# Sequence variants of a minibinder against an actinomycete glyoxalase

The starting design is a 79-residue minibinder that has no reliably modelled position on its target, a glyoxalase from Actinomycetes. All structures and binding effects described here are computed predictions, not experimental measurements.

Target sequence: MTENTHHRLNYIEFSVTDLPGAQAFYRTAFGWDFNNYRPGYAGIVGADGNEVGGLALVDEPAPRGGPLVLLYSDDLDATLESVRTAGGALLQGPYEFPGGRRFHFTDPSGNELGVWGP

Starting binder sequence: GEEYVVELLRAYFRVNGRQYTLEEVAEIIRENFDDDNVASAEVDGGSIVVRYRDIDATDEELFAKFRAFNRRLNERLAQ

Mutations are always in the binder. Each variant is built on the running best, initially the starting design, and compared with it.

## N70->D and N74->E

Two asparagines on the binder's second helix become acids, and without a settled pose neither has assignable partners beforehand. The variant is predicted to bind more weakly and is set aside. It also lacks a settled pose, so contacts cannot explain the difference.

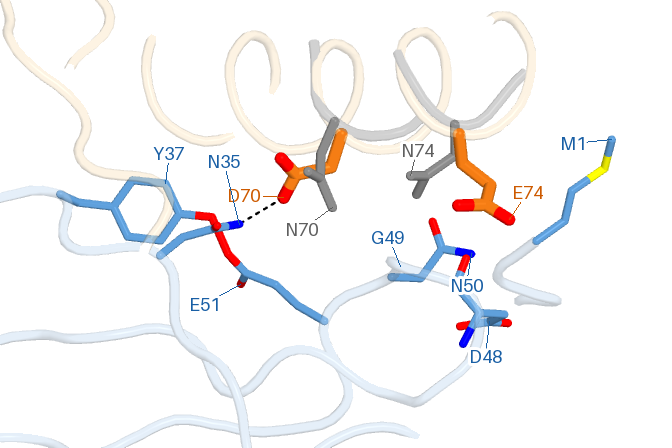
N70->D and N74->E near target N35, D48, G49, N50 and E51, with old side chains in gray, new ones in orange and target residues in blue. Only one of the repeated predictions is pictured each time, with dashes for its possible hydrogen bonds; the text counts only contacts that most of the models share.

## L9->D

Binder L9, on the first strand and likewise without defined partners, becomes aspartate. Predicted binding is tighter, and this variant becomes the running best.

The binder now takes up a definite position. D9 forms a salt bridge and a backbone hydrogen bond with target R27, while its main chain pairs with that of target F34, as neighbouring strands do in a sheet. Leucine offers arginine no complementary charge, so the carboxylate probably helps fix the register of the two strands.

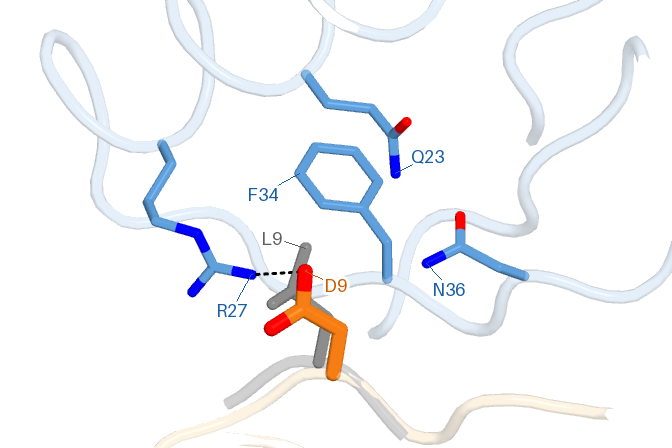
L9->D with target Q23, R27, F34 and N36.

## D9->N and R67->F

Binder D9, the partner of target R27 and F34, becomes its neutral amide, and R67, which rests against target Y11 from the second helix, becomes phenylalanine. Together they are predicted to bind more weakly, so D9 and R67 stay. The pose becomes uncertain. Losing the salt bridge is a plausible cause, but the phenylalanine may contribute too.

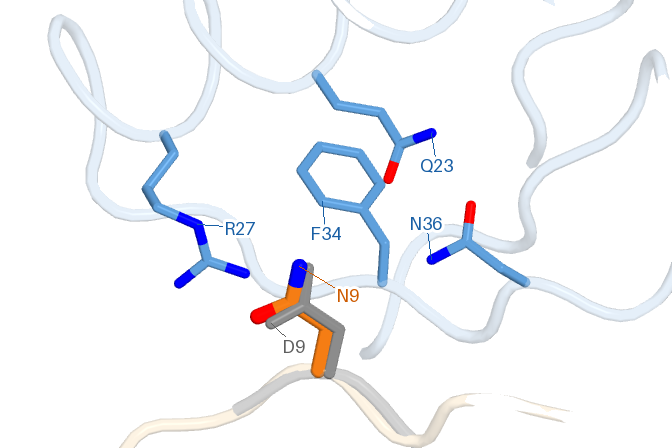
D9->N with target Q23, R27, F34 and N36.

## E7->L and D9->F

Both acids on this stretch of the binder's first strand turn hydrophobic. E7 hydrogen-bonds to target N36, including a link between the backbones, and D9 holds target R27 and F34. The variant is predicted to bind far more weakly and is dropped. It has no dependable pose. Although the new residues could still pair through their backbones, the strand seems to need polar side-chain contacts as well.

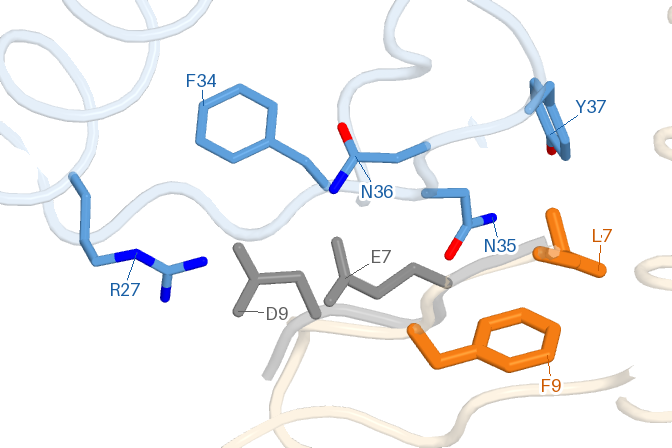
E7->L and D9->F overlaid on the earlier design's pose, with target R27, F34 and N36.

## L8->R and N74->Q

Binder L8, lying against target N35 from the first strand, becomes arginine. On the second helix, N74 touches target G49 and hydrogen-bonds to its backbone, and glutamine extends it by one methylene. Binding is predicted to be much weaker, and neither mutation is kept. No clear placement remains. A charge crowded against the target strand or an amide that overshoots its partner could each be responsible.

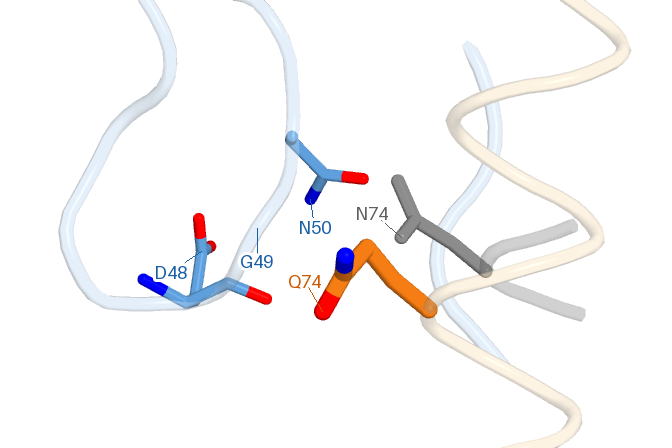
N74->Q beside target D48, G49 and N50.

## R10->H

Binder R10 sits in the loop after the first strand, where it lies across target D33 and V45 and hydrogen-bonds to target N35. With histidine here, the design is predicted to bind more weakly, so arginine stays. The complex is no longer well defined, perhaps because a short, mostly neutral imidazole cannot cover the same span.

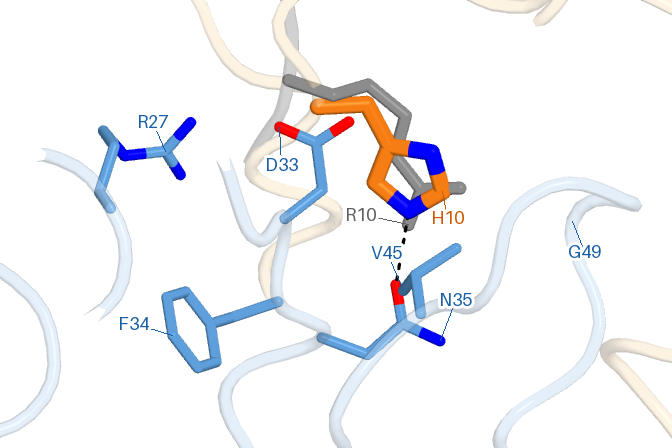
R10->H with target D33, N35 and V45.

## R10->M

Methionine puts a flexible, uncharged chain where binder R10 meets target D33, N35 and V45. Predicted binding weakens sharply, and the mutation is discarded. The model cannot place this variant with confidence. Methionine mimics arginine's aliphatic stem, which suggests that the polar, charged tip matters.

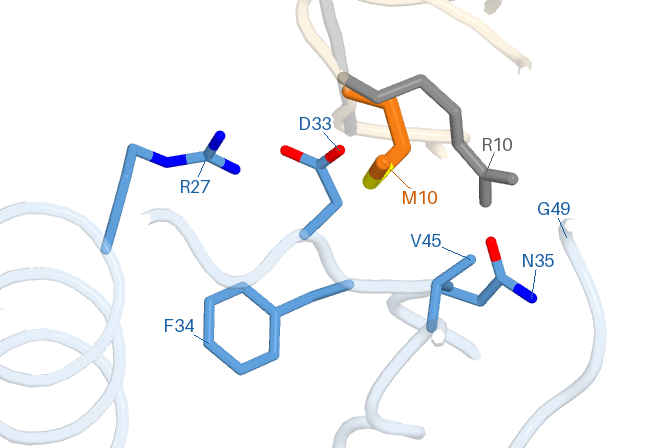
R10->M superimposed on the earlier design's pose, with target D33, N35 and V45.

## R10->V

The same binder arginine, with its contacts to target D33, N35 and V45, now becomes a short, branched valine. This variant is predicted to bind far more weakly, leaving the running best unchanged. Its pose is unresolved, and valine presumably supplies neither the reach nor the hydrogen bonding that the site favors.

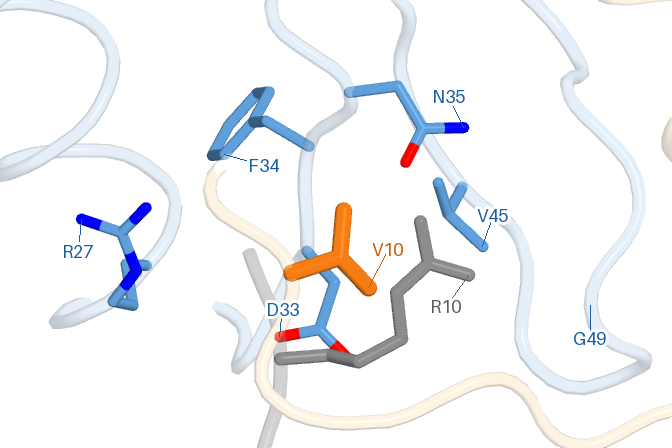
R10->V with target D33, N35 and V45.

## L62->F

Binder L62, on the second helix, makes no consistent contact with the target. Replacing it with phenylalanine gives a design predicted to bind more tightly, and F62 joins D9 in the running best.

The ring only grazes target Y37. Elsewhere, binder F66 settles against target N35, binder R10 gains a hydrogen bond to the backbone of target F34, and binder R67 leaves target Y11. With so little direct contact, the benefit may come from a small adjustment in how the helix sits.

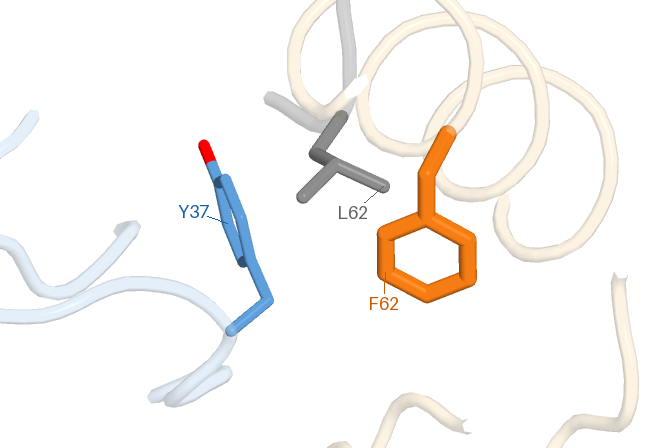
L62->F near target Y37.

## L8->M and D9->E

On the first strand, binder L8, which just brushes target F34 and N35, becomes methionine. Its neighbour D9, salt-bridged to target R27 and both paired with and packed against target F34, lengthens to glutamate. The pair is predicted to bind far more tightly, and both mutations pass into the running best.

M8 is as peripheral as the leucine was. E9 keeps the salt bridge and backbone pairing and adds a hydrogen bond to target N36. Binder V6 and R67 gain contacts with target N35 and E51 respectively, and binder R71 bonds to the backbone of target T2, although binder R10 loses its bond to target F34. The longer acid plausibly serves both of its side-chain partners at once, but its share cannot be separated from methionine's.

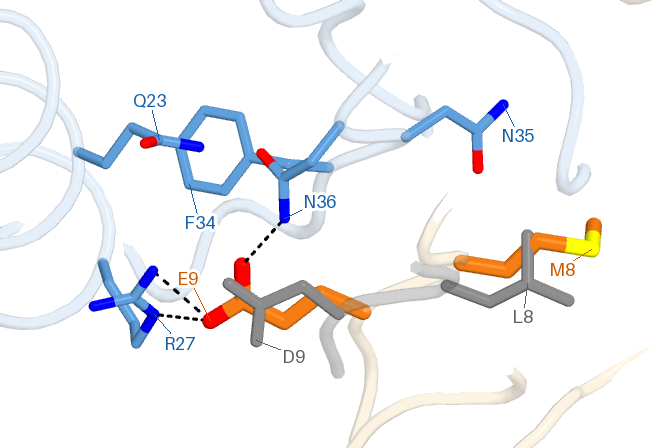
L8->M and D9->E with target R27, F34, N35 and N36.

## F66->Y

Binder F66 presses on target N35 and Y37 from the second helix, and tyrosine adds a single hydroxyl. The prediction is for much weaker binding, so phenylalanine is retained.

Y66 keeps both contacts and even hydrogen-bonds to target N35. However, that asparagine loses its bond from binder N70 and its packing with binder V6, and binder R67 parts from target E51. The hydroxyl appears to compete for a residue that is already well satisfied, disturbing more than it adds.

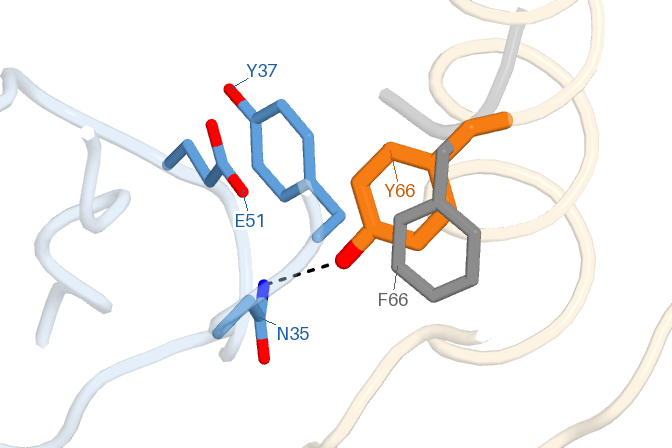
F66->Y with target N35, Y37 and E51.

## N74->R

In the running best, binder N74 nestles against target M1 and G49 and hydrogen-bonds to target N50 and the G49 backbone. An arginine here is predicted to bind far more weakly and is not carried forward.

R74 touches target D48 instead, without a salt bridge. Binder V6 and N70 lose their contacts with target N35, as does binder R67 with target E51. A nearby acid might seem to invite arginine, but this target loop probably needs a compact amide that lets the helix come close.

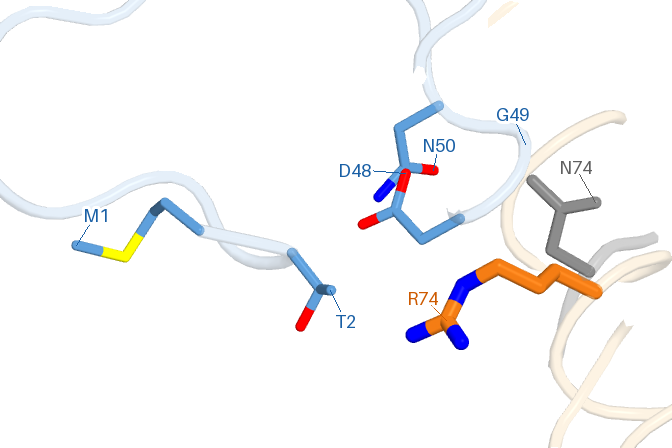
N74->R with target M1, D48, G49 and N50.

## R10->Y

Tyrosine brings a ring and a hydroxyl to the loop position where binder R10 engages target D33, N35 and V45. Modelled binding is far weaker, and R10 remains. No trustworthy pose emerges. Bulk and a hydrogen-bonding group are apparently not enough on a rigid, neutral side chain.

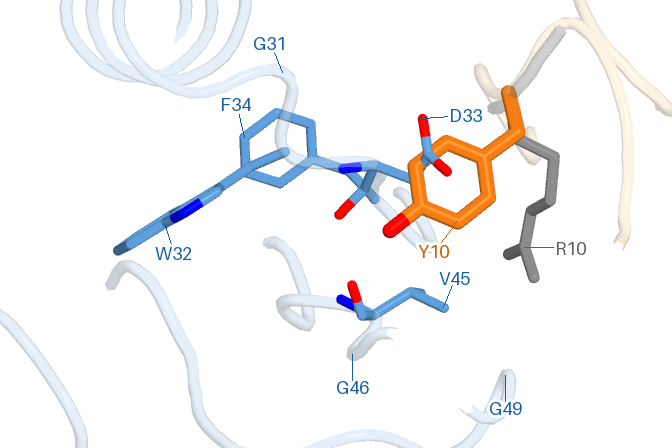
R10->Y laid over the earlier design's pose, with target D33, F34 and V45.

## N70->G

From the second helix, binder N70 links the target's strand and loop by hydrogen-bonding to target N35 and the backbone of target G49. Glycine removes the side chain altogether. The design is predicted to bind more weakly, so N70 is kept.

G70 only skims target N50, and binder R71 loses its hydrogen bond to target N4. The missing amide is the likely cost, possibly compounded by glycine's low helix propensity.

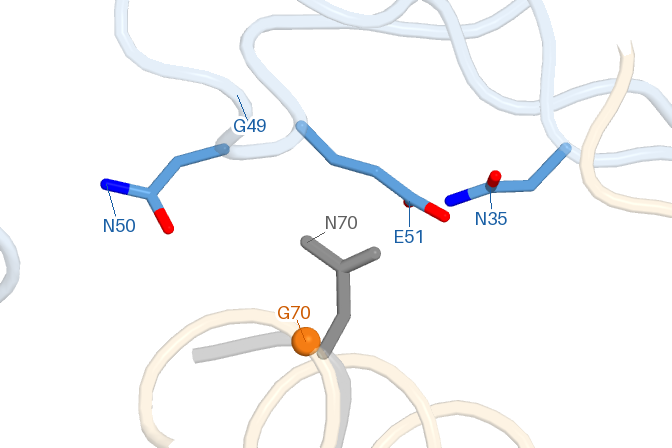
N70->G with target N35, G49, N50 and E51.

## R10->A and N74->R

Alanine truncates binder R10, which contacts target D33, N35 and V45, while arginine replaces binder N74 against target M1, G49 and N50. Much weaker binding is predicted, and the running best stands. The binder has no well-defined seat. N74->R is already very unfavorable alone, so this variant says little about alanine itself.

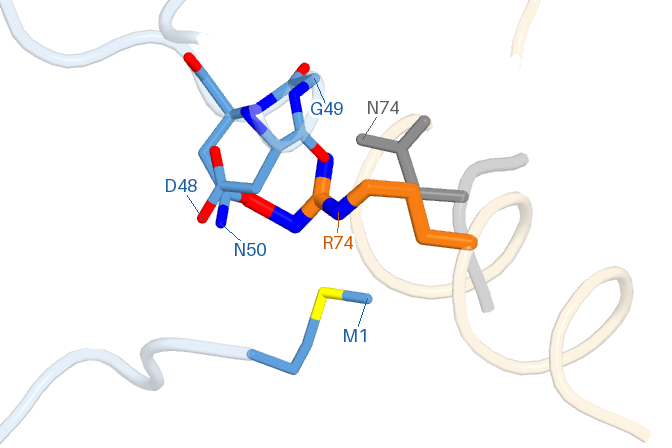
N74->R near target M1, D48, G49 and N50.

## E7->R

This mutation reverses the charge of binder E7, whose contact in the running best is a main-chain pairing with target N36. Predicted binding is about the same, and the running best keeps E7.

R7 preserves the pairing and makes a further backbone hydrogen bond with target N36. Binder R10 bonds to the backbone of target F34 and binder F62 leans on target Y37, while binder R71 releases target T2 and N4. Because this position works mainly through its backbone, it can probably accept either charge.

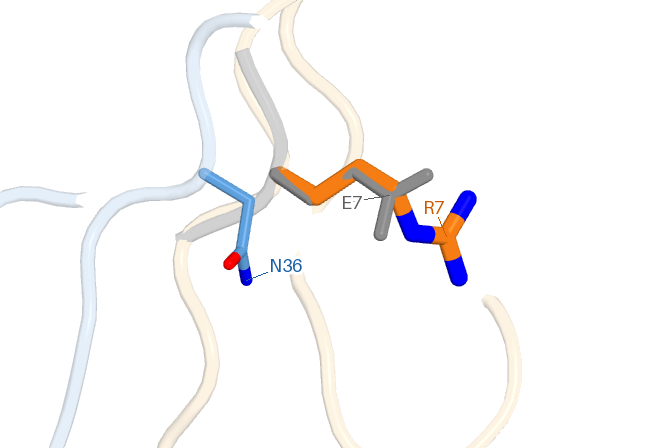
E7->R beside target N36.

## V6->R and F63->H

Binder V6, on the first strand against target N35 and Y37, becomes arginine, and binder F63, on the second helix against target Y37 and R38, becomes histidine. The combination is predicted to bind far more weakly and is dropped. Its placement is uncertain. Both mutations make the surface around target Y37 more polar, which likely spoils the packing, though either could dominate.

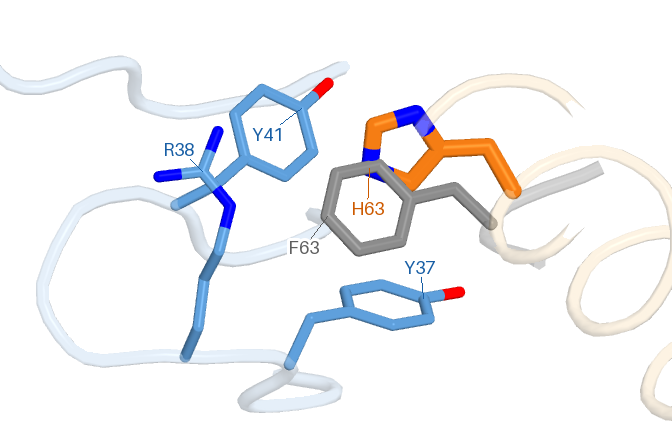
F63->H overlaid on the earlier design's pose, with target Y37, R38 and Y41.

## E9->T

Threonine, a residue well suited to strands, replaces binder E9 at its contacts with target R27, F34 and N36. Binding is expected to be weaker, so glutamate stays.

T9 retains the backbone pairing with target F34 and a hydrogen bond to target N36, but the salt bridge is gone. Binder R71 also lets go of target T2 and N4, while binder F62 gains contact with target Y37. The simplest reading is that the negative charge itself contributes.

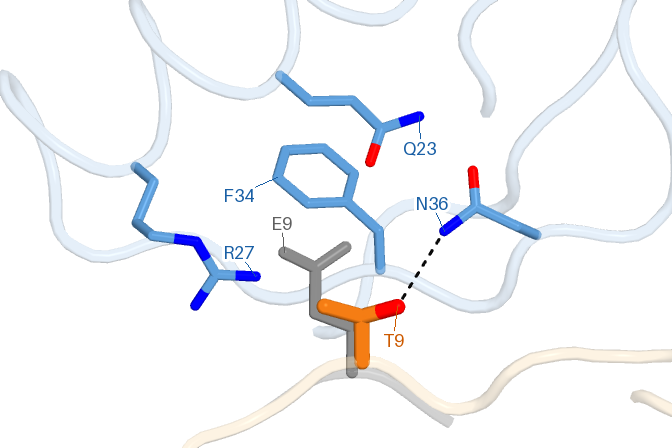
E9->T with target Q23, R27, F34 and N36.

## R71->K

Binder R71 reaches from the second helix to the target's N-terminus, hydrogen-bonding there to N4 and the backbone of T2. Substituting lysine leaves predicted binding essentially unchanged, and R71 is retained.

K71 makes only glancing contact with target T2, E3 and N50, and binder F62 rests on target Y37. The arginine's hydrogen bonds seem to be worth little, as is common at an exposed terminus, or else the added packing offsets their loss.

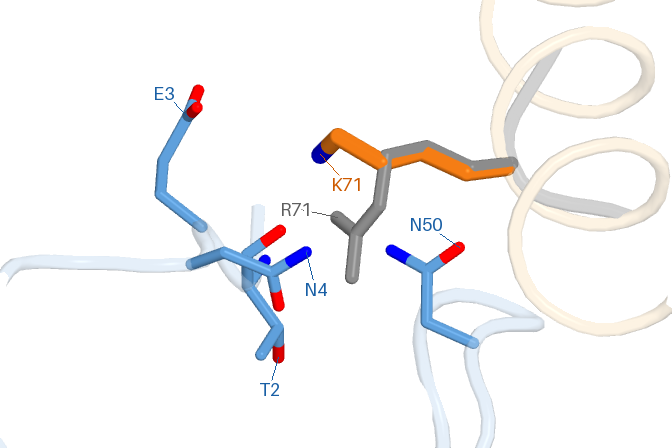
R71->K with target T2, E3, N4 and N50.

## The overall best design and what the target asks of a binder

The best design in the series carries L8->M, L9->E and L62->F. It has a confidently modelled interface and is predicted to bind far more tightly than the start.

Its sequence is: GEEYVVEMERAYFRVNGRQYTLEEVAEIIRENFDDDNVASAEVDGGSIVVRYRDIDATDEEFFAKFRAFNRRLNERLAQ

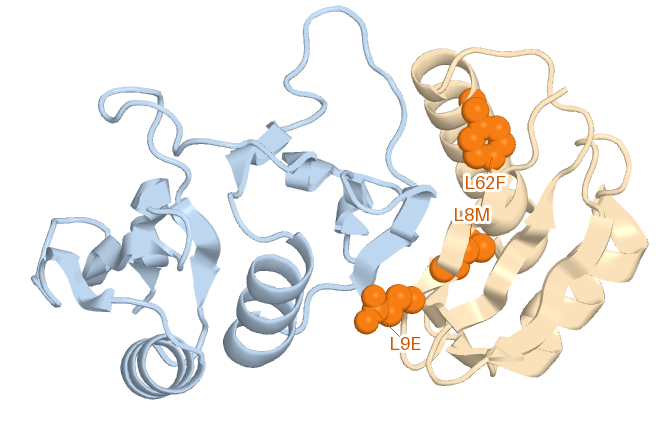
The whole complex, with the target in pale blue, the binder in pale orange and the side chains that differ from the start as orange spheres.

The predictions favor a binder strand that pairs with target F34 and N36 through positions 9 and 7, with an acid at position 9 to meet target R27. Aspartate serves, and glutamate alongside M8 does best. Binder position 10 favors arginine across target D33, N35 and V45. Histidine there weakens predicted binding, and methionine, valine and tyrosine weaken it greatly.

Around target N35, Y37 and R38, the favored binder surface is nonpolar, built from V6, F63 and F66, with phenylalanine preferred to leucine at the peripheral position 62. Further along the helix, the short amides of binder N70 and N74 hydrogen-bond to target N35, G49 and N50. Binder R67 against target E51 and binder E75 against target M1 complete the interface, although neither is tested alone. There is more freedom at binder position 7, which accepts arginine, and at 71, which accepts lysine.

The predictions argue against removing the charge at binder position 9 or 10, adding a hydroxyl at 66, deleting the side chain at 70 or placing arginine at 74. On the evidence of a paired mutation, they also disfavor making positions 6 and 63 polar together.